# A nanobody against YitW

A glutamate on one helix of YitW, a MIP18 family protein from Bacillales, met all three CDR loops of the starting nanobody. All structures here were computed, and each substitution's effect was deduced from those predictions rather than measured.

Target: MEDSRTALLMEKLEEVVDPDLQIDIVNLGLIYSIDFPDEDYCHIRMTMTSMGCPHTGTIVAEVKYLAEQTFPELNEVQVELVWSPPWTKDRLSSLARYALGVHM

Starting binder: QVQLVESGGGLVQPGGSLRLSCAASGFTVSKRILTWVRQAPGKGPEWIAVIWKSGTTFRTDSTKGRFTISRDNAKNTLYLQMTSLKPEDTALYYCAKIRGGGDYDGFLYRGPGTQVTVSS

Here is the predicted structure of the unmutated complex.
Amino acid sequence: MEDSRTALLMEKLEEVVDPDLQIDIVNLGLIYSIDFPDEDYCHIRMTMTSMGCPHTGTIVAEVKYLAEQTFPELNEVQVELVWSPPWTKDRLSSLARYALGVHM
Amino acid sequence: QVQLVESGGGLVQPGGSLRLSCAASGFTVSKRILTWVRQAPGKGPEWIAVIWKSGTTFRTDSTKGRFTISRDNAKNTLYLQMTSLKPEDTALYYCAKIRGGGDYDGFLYRGPGTQVTVSS
Repeated sequence: MEDSRTALLMEKLEEVVDPDLQIDIVNLGLIYSIDFPDEDYCHIRMTMTSMGCPHTGTIVAEVKYLAEQTFPELNEVQVELVWSPPWTKDRLSSLARYALGVHM
Repeated sequence: QVQLVESGGGLVQPGGSLRLSCAASGFTVSKRILTWVRQAPGKGPEWIAVIWKSGTTFRTDSTKGRFTISRDNAKNTLYLQMTSLKPEDTALYYCAKIRGGGDYDGFLYRGPGTQVTVSS
């Protein structure tokens, strides 16, 4: 079930948009992992494209909210903001690369 | 049953305008990443524009700002507004749903397309 839960949450997280780039955080490659260490707990590791982004807190809160709505049976969802490994453009989806190349 | 059905194509003179429609059933257009693609005879498919779940849009530079993707959530319909049409815009135009959920290299569904022909 973890594989199906991970896929479901990844699809839901396409709703969370980086307001500076106007692309969702999944296409930007900002989600590093989604894990369910036990039946009550979800752990999400994610990053941002840079450490100074003023929208970080809002984006992290949206991720936590969507995970809680997707899995209301969980006791806790932890969203961990990480900077290692650092994000690089290699994490962009092909669609995101095309869109950003057109608009950059 | 997921279905995408395009309409609004036809014969138009250079400089003309068309609005293509893509009627969706079996899913809600606002909950998917959707795109317009065209394919001219003897050429590979060319991505035209994308609309994200948020409503934000991107479009290819190759059409030089003449084509605009939009949607009407109440009608569950995707649109492509085409202006200043040129003979090189002649192609089969279709809408498609991107796979999503981390897989953005392919289409999950596409419509049969609507032909646009720009000629004197």

Numbering ran sequentially along each chain, without an antibody scheme. The glutamate was target E14, contacted by binder I33, K53, G101 and Y104. Nearby, binder W47, V50, W52 and F58 covered a hydrophobic stretch formed by target L95, Y98 and A99. Each mutant was made from the best design so far, called the reference, and compared with it.

## CDR2 and the flanking loops

The predicted effect of W52L/K53V/Y104M was to strengthen binding. Binder K53 and Y104 gave up polar contacts with target E14, while V53 settled against target V17, and L52 and M104 against target L95. Binder R32 gained a salt bridge to target E15. Aliphatic side chains may have suited these nonpolar surfaces, though no substitution was isolated. This mutant became the reference.

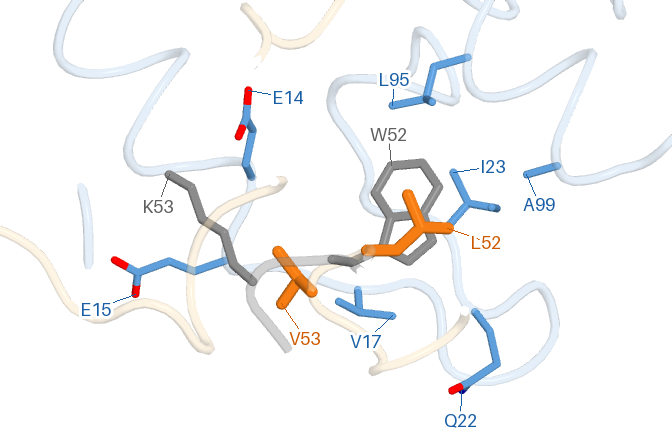
Binder W52L and K53V near target E14, V17 and L95, with old side chains gray, new ones orange and target residues blue. Dashes in these pictures mark polar contacts in a single prediction; the description keeps to bonds found in a majority of the models.

In the modelled complex, S54D/K97R was an affinity-reducing change. Binder D54 lost serine's hydrogen bond to the target Q22 backbone, while R97 paired with target E11 as well as E14. The binder shifted, taking its L52 and F58 off target L95. The added salt bridges apparently did not repay those losses.

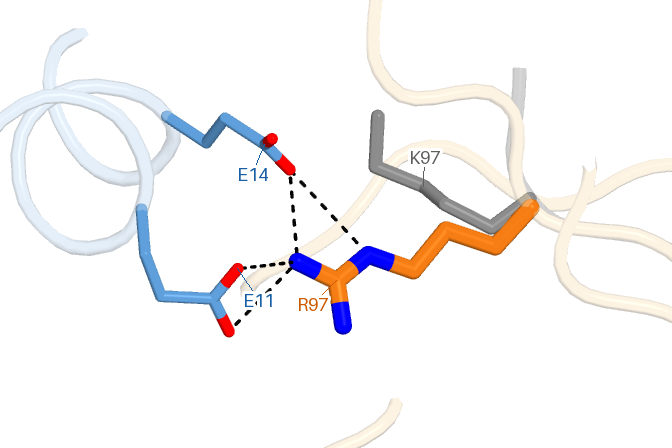
Binder K97R beside target E11 and E14, with the old binder superimposed on the new pose.

The model suggested that S54N/F58W left affinity lower than before. Binder N54 kept the hydrogen bond to target Q22 but no longer packed against it. Where binder F58 had covered target L95, Y98 and A99, tryptophan reached only Y98, perhaps because its larger ring fitted poorly.

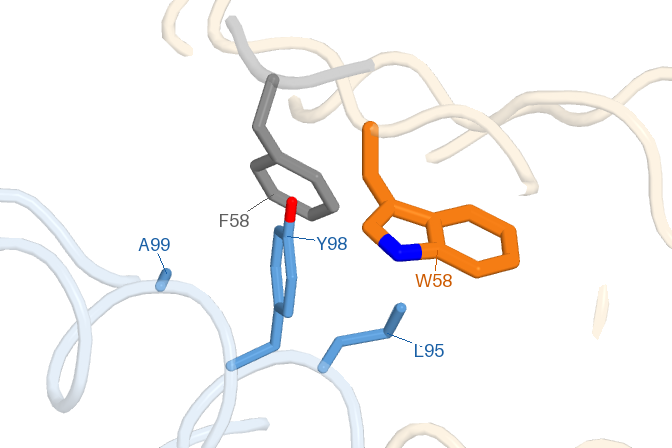
Binder F58W beside target L95, Y98 and A99.

Against the reference, R32W/L52R was predicted to be worse. Binder W32 rested on target E14 but could not replace arginine's salt bridges to target E11 and E15. Binder R52 left target L95 for Q22 and the A99 backbone, and the pose moved. Losing either the charge pairing or the nonpolar contact could have been responsible.

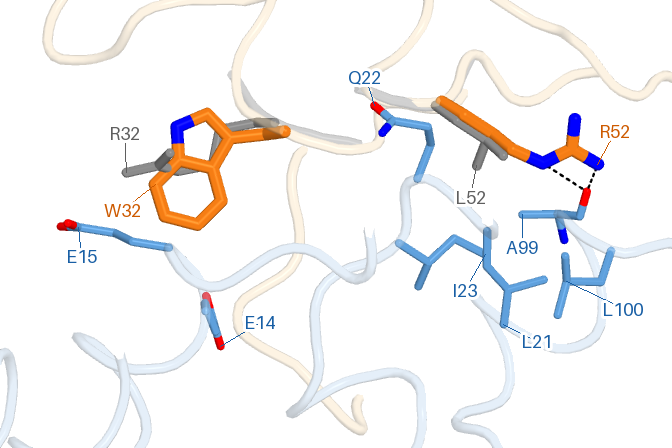
Binder R32W and L52R near target E14, E15, Q22 and A99, with the old binder superimposed on the new pose.

L52Y/S54T greatly weakened predicted binding. Binder Y52 exchanged target L95 for I23 and D24, hydrogen bonding to the latter, while binder T54 lost target Q22 and only grazed V17. The salt bridge from binder R32 to target E15 also disappeared, suggesting that the disturbance spread beyond CDR2.

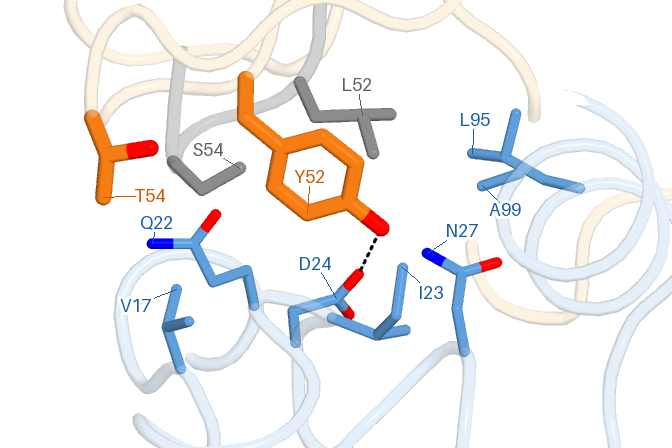
Binder L52Y and S54T near target Q22, I23, D24 and L95.

V53I/S54M was computed to be an affinity-reducing pair. Binder I53 moved from target V17 to E14, and binder M54 took over V17, abandoning target Q22. Methionine has no hydroxyl to replace serine's hydrogen bond, which may have been part of the cost.

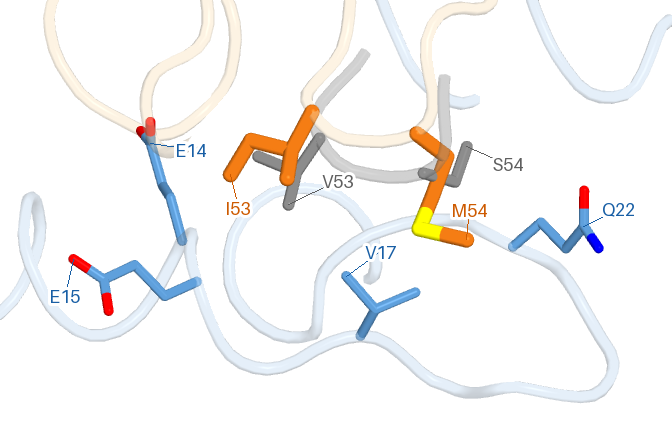
Binder V53I and S54M near target E14, V17 and Q22.

With V53A alone, the model put affinity below the reference. Alanine scarcely reached target V17. Binder L52 and M104 also came off target L95, and binder S54 lost its hydrogen bond to target Q22. Valine therefore seemed to help seat the surrounding loops.

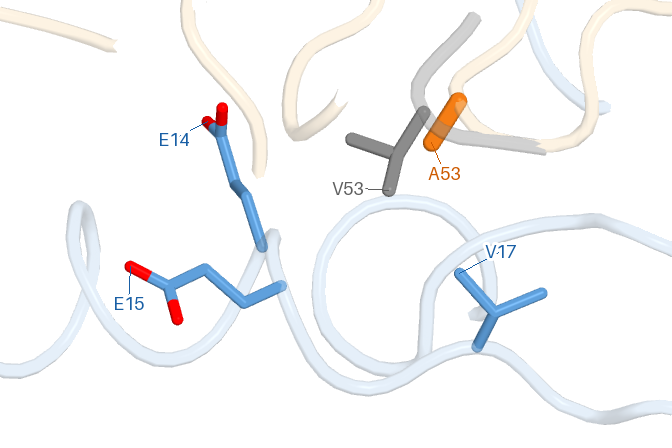
Binder V53A beside target E14, E15 and V17.

## CDR1 and the acidic helix

Set against the reference, I33V came out worse in prediction. Binder I33 had touched target L95, whereas the shorter valine lay against target E14 and hydrogen bonded to it through the binder backbone. Binder G100 lost its own bond to that glutamate. Isoleucine's extra carbon may have supplied the reach to the hydrophobic patch.

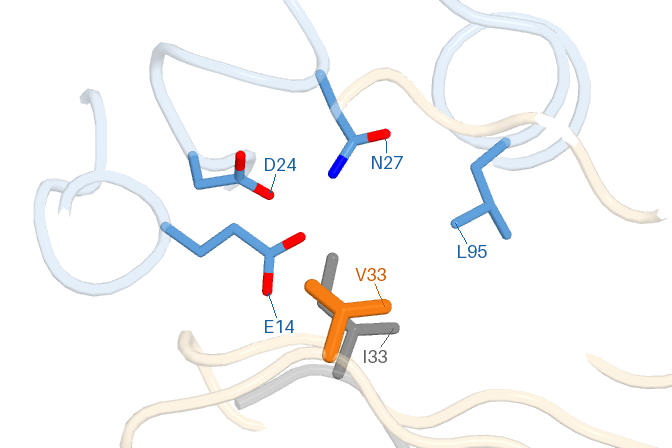
Binder I33V near target E14, N27 and L95.

R32L/S54M/G100M weakened modelled binding severely. In the reference, binder R32 had paired with target E11 and E15, S54 had bonded to target Q22, and the G100 backbone to target E14. The mutant could not be placed reliably, so there were no new contacts to explain the result.

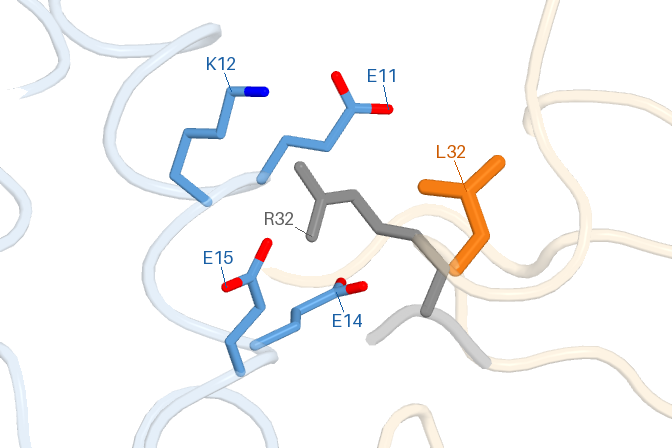
Binder R32L with target E11, K12, E14 and E15.

For the predicted complex, R32K/K97G/R99K was an affinity-lowering change. Binder K32 kept the salt bridge to target E11 but not E15, and G97 lost the one to target E14. Binder position 99 stayed at the fringe, while V53 slipped off target V17. Reduced charge pairing along the acidic helix was a plausible cause.

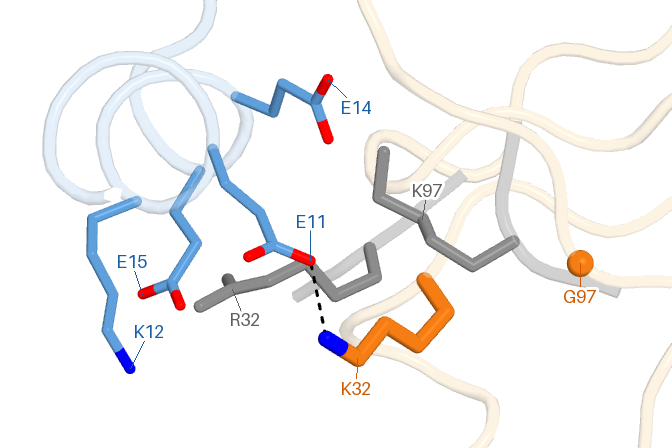
Binder R32K and K97G near target E11, E14 and E15.

## The target's C-terminal helix

The model indicated that T56I/F58L left affinity higher than before. Binder T56 had only brushed target Q22, but isoleucine packed against both Q22 and target H103. Binder L58 retained target Y98 and A99 while releasing L95. The binder R59 backbone gained a hydrogen bond to target Y98, and binder L108 and Y109 engaged target E11. The pair may have allowed a closer fit, and both were carried into the new reference.

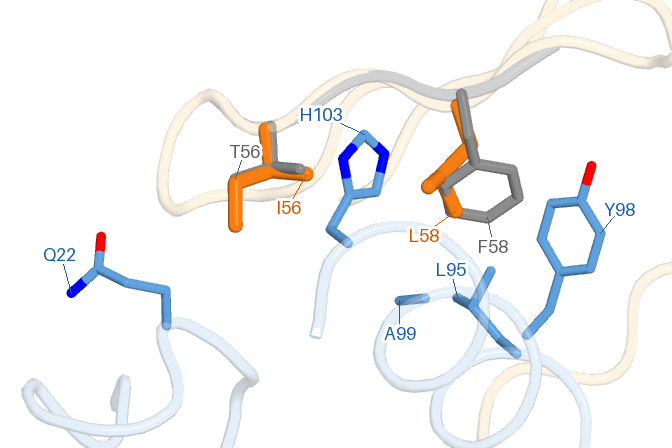
Binder T56I and F58L near target Q22, Y98, A99 and H103.

Compared with this reference, K31R/I56S/I98Y was predicted to be worse. Binder R31 added a salt bridge to target E15, and Y98 of the binder reached target L95. However, binder S56 lost isoleucine's packing, and hydrogen bonds to target Q22 and N27 disappeared. These losses seemed to outweigh the gains.

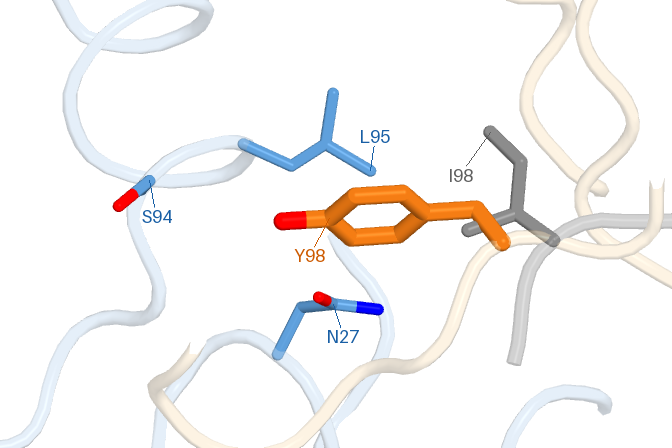
Binder I98Y beside target N27, S94 and L95.

The computed effect of S54T/L58V was to weaken binding sharply. Binder T54 kept the bond to target Q22, and V58 touched target L95, Y98 and A99, so local contacts explained little. Elsewhere, binder V53 ceded target V17 to T54, and binder R59 lost its backbone bond to target Y98, possibly reflecting a less well seated loop.

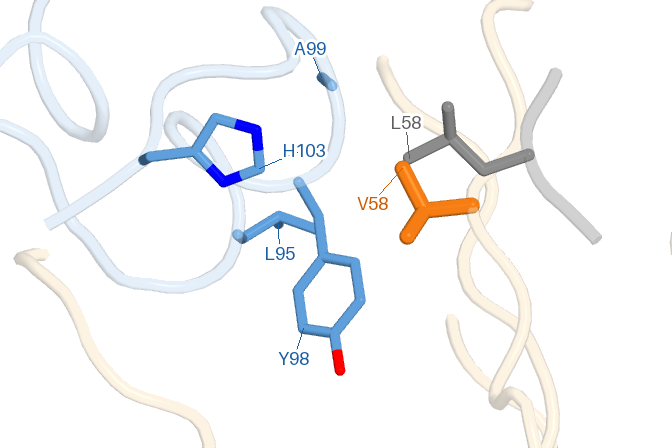
Binder L58V beside target L95, Y98, A99 and H103.

## CDR3 and the central glutamate

G100P was an affinity-enhancing substitution in the model. Glycine's backbone hydrogen bond to target E14 gave way to proline packing against target M10, E11 and E14. Binder D103 gained a hydrogen bond to target S94, while G102 lost its bonds to target N27 and S94. Proline lacks a backbone NH, but its ring probably compensated by filling space and stiffening the loop. This mutant became the reference.

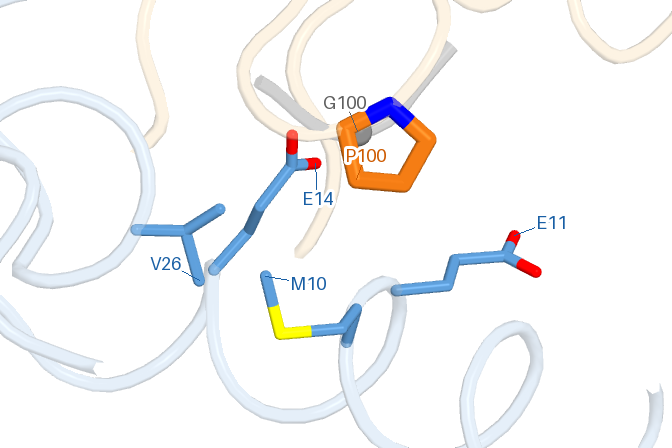
Binder G100P beside target M10, E11, E14 and V26.

The prediction for V53N/P100K left affinity far lower than before. Binder N53 still touched target V17 and added a hydrogen bond to the target E14 backbone. Of proline's partners, K100 kept only target M10, and binder I33 and D103 lost contacts with target E14 and S94, respectively. Removing the ring was a likely contributor, though this pair did not isolate it.

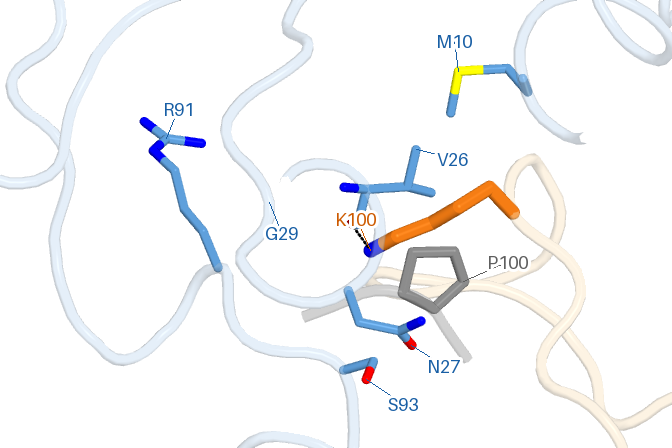
Binder P100K near target M10, V26 and N27, with the old binder superimposed on the new pose.

Relative to the reference, P100R was predicted to be much worse. Arginine left proline's site to pack against target V26 and bond to its backbone. The same binder I33 and D103 contacts vanished, and binder M104 came off target L95. A long, charged side chain here was apparently enough to unsettle the interface.

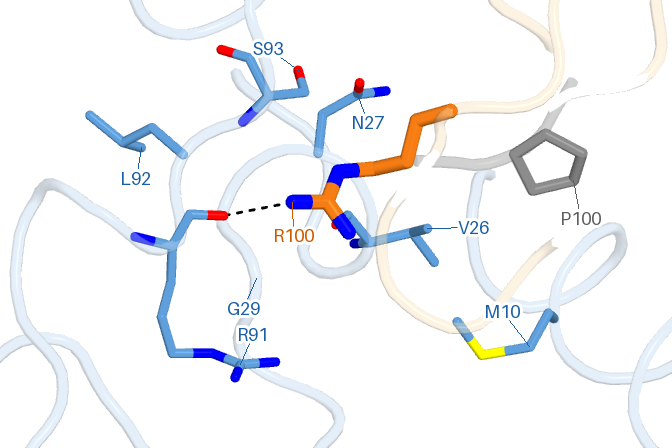
Binder P100R near target M10, V26, N27 and S93.

K31N/D103T left predicted binding about as it was. Binder N31 lay against target E15 as lysine had, while T103 lost the hydrogen bond to target S94. Neither that bond nor the lysine's charge seemed essential. The reference was retained.

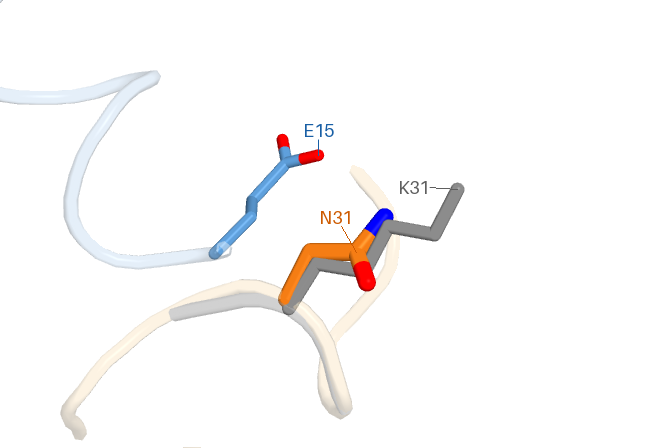
Binder K31N beside target E15.

In the computed complex, K97N was an affinity-reducing change. The shorter, neutral asparagine lost the salt bridge to target E14 and found no lasting partner, and binder I33 also withdrew from that glutamate. This supported a role for lysine's charge and reach.

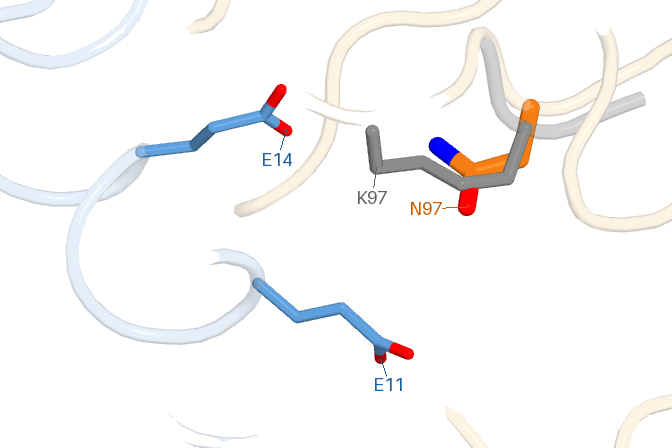
Binder K97N beside target E11 and E14.

## The whole interface

The best design carried W52L/K53V/T56I/F58L/G100P/Y104M. It was predicted to bind far better than the start, and its interface was modelled with confidence.

Final binder: QVQLVESGGGLVQPGGSLRLSCAASGFTVSKRILTWVRQAPGKGPEWIAVILVSGITLRTDSTKGRFTISRDNAKNTLYLQMTSLKPEDTALYYCAKIRPGGDMDGFLYRGPGTQVTVSS

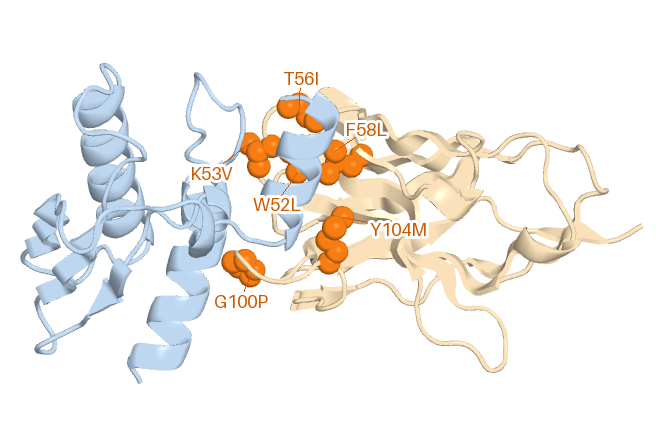
The final complex, with the target pale blue, the binder pale orange and side chains that differ from the start as orange spheres.

At the acidic helix, the predictions favored binder R32 and K97 opposite target E11, E14 and E15, with a compact proline at binder position 100. On the hydrophobic surfaces they favored medium-sized aliphatic side chains: binder I33, L52 and M104 on target L95, V53 on target V17, L58 on target Y98 and A99, and I56 beside target H103. Binder S54 supplied a small hydrogen bond donor for the target Q22 backbone. Every mutant replacing it fared worse, though always alongside other substitutions.

Single substitutions argued against shortening binder I33 or V53, exchanging K97 for asparagine, and especially putting arginine at position 100. Combined substitutions argued, less directly, against bulky residues at binder positions 52 and 58. An added salt bridge or hydrogen bond did not rescue predicted affinity in mutants that also gave up packing on target L95.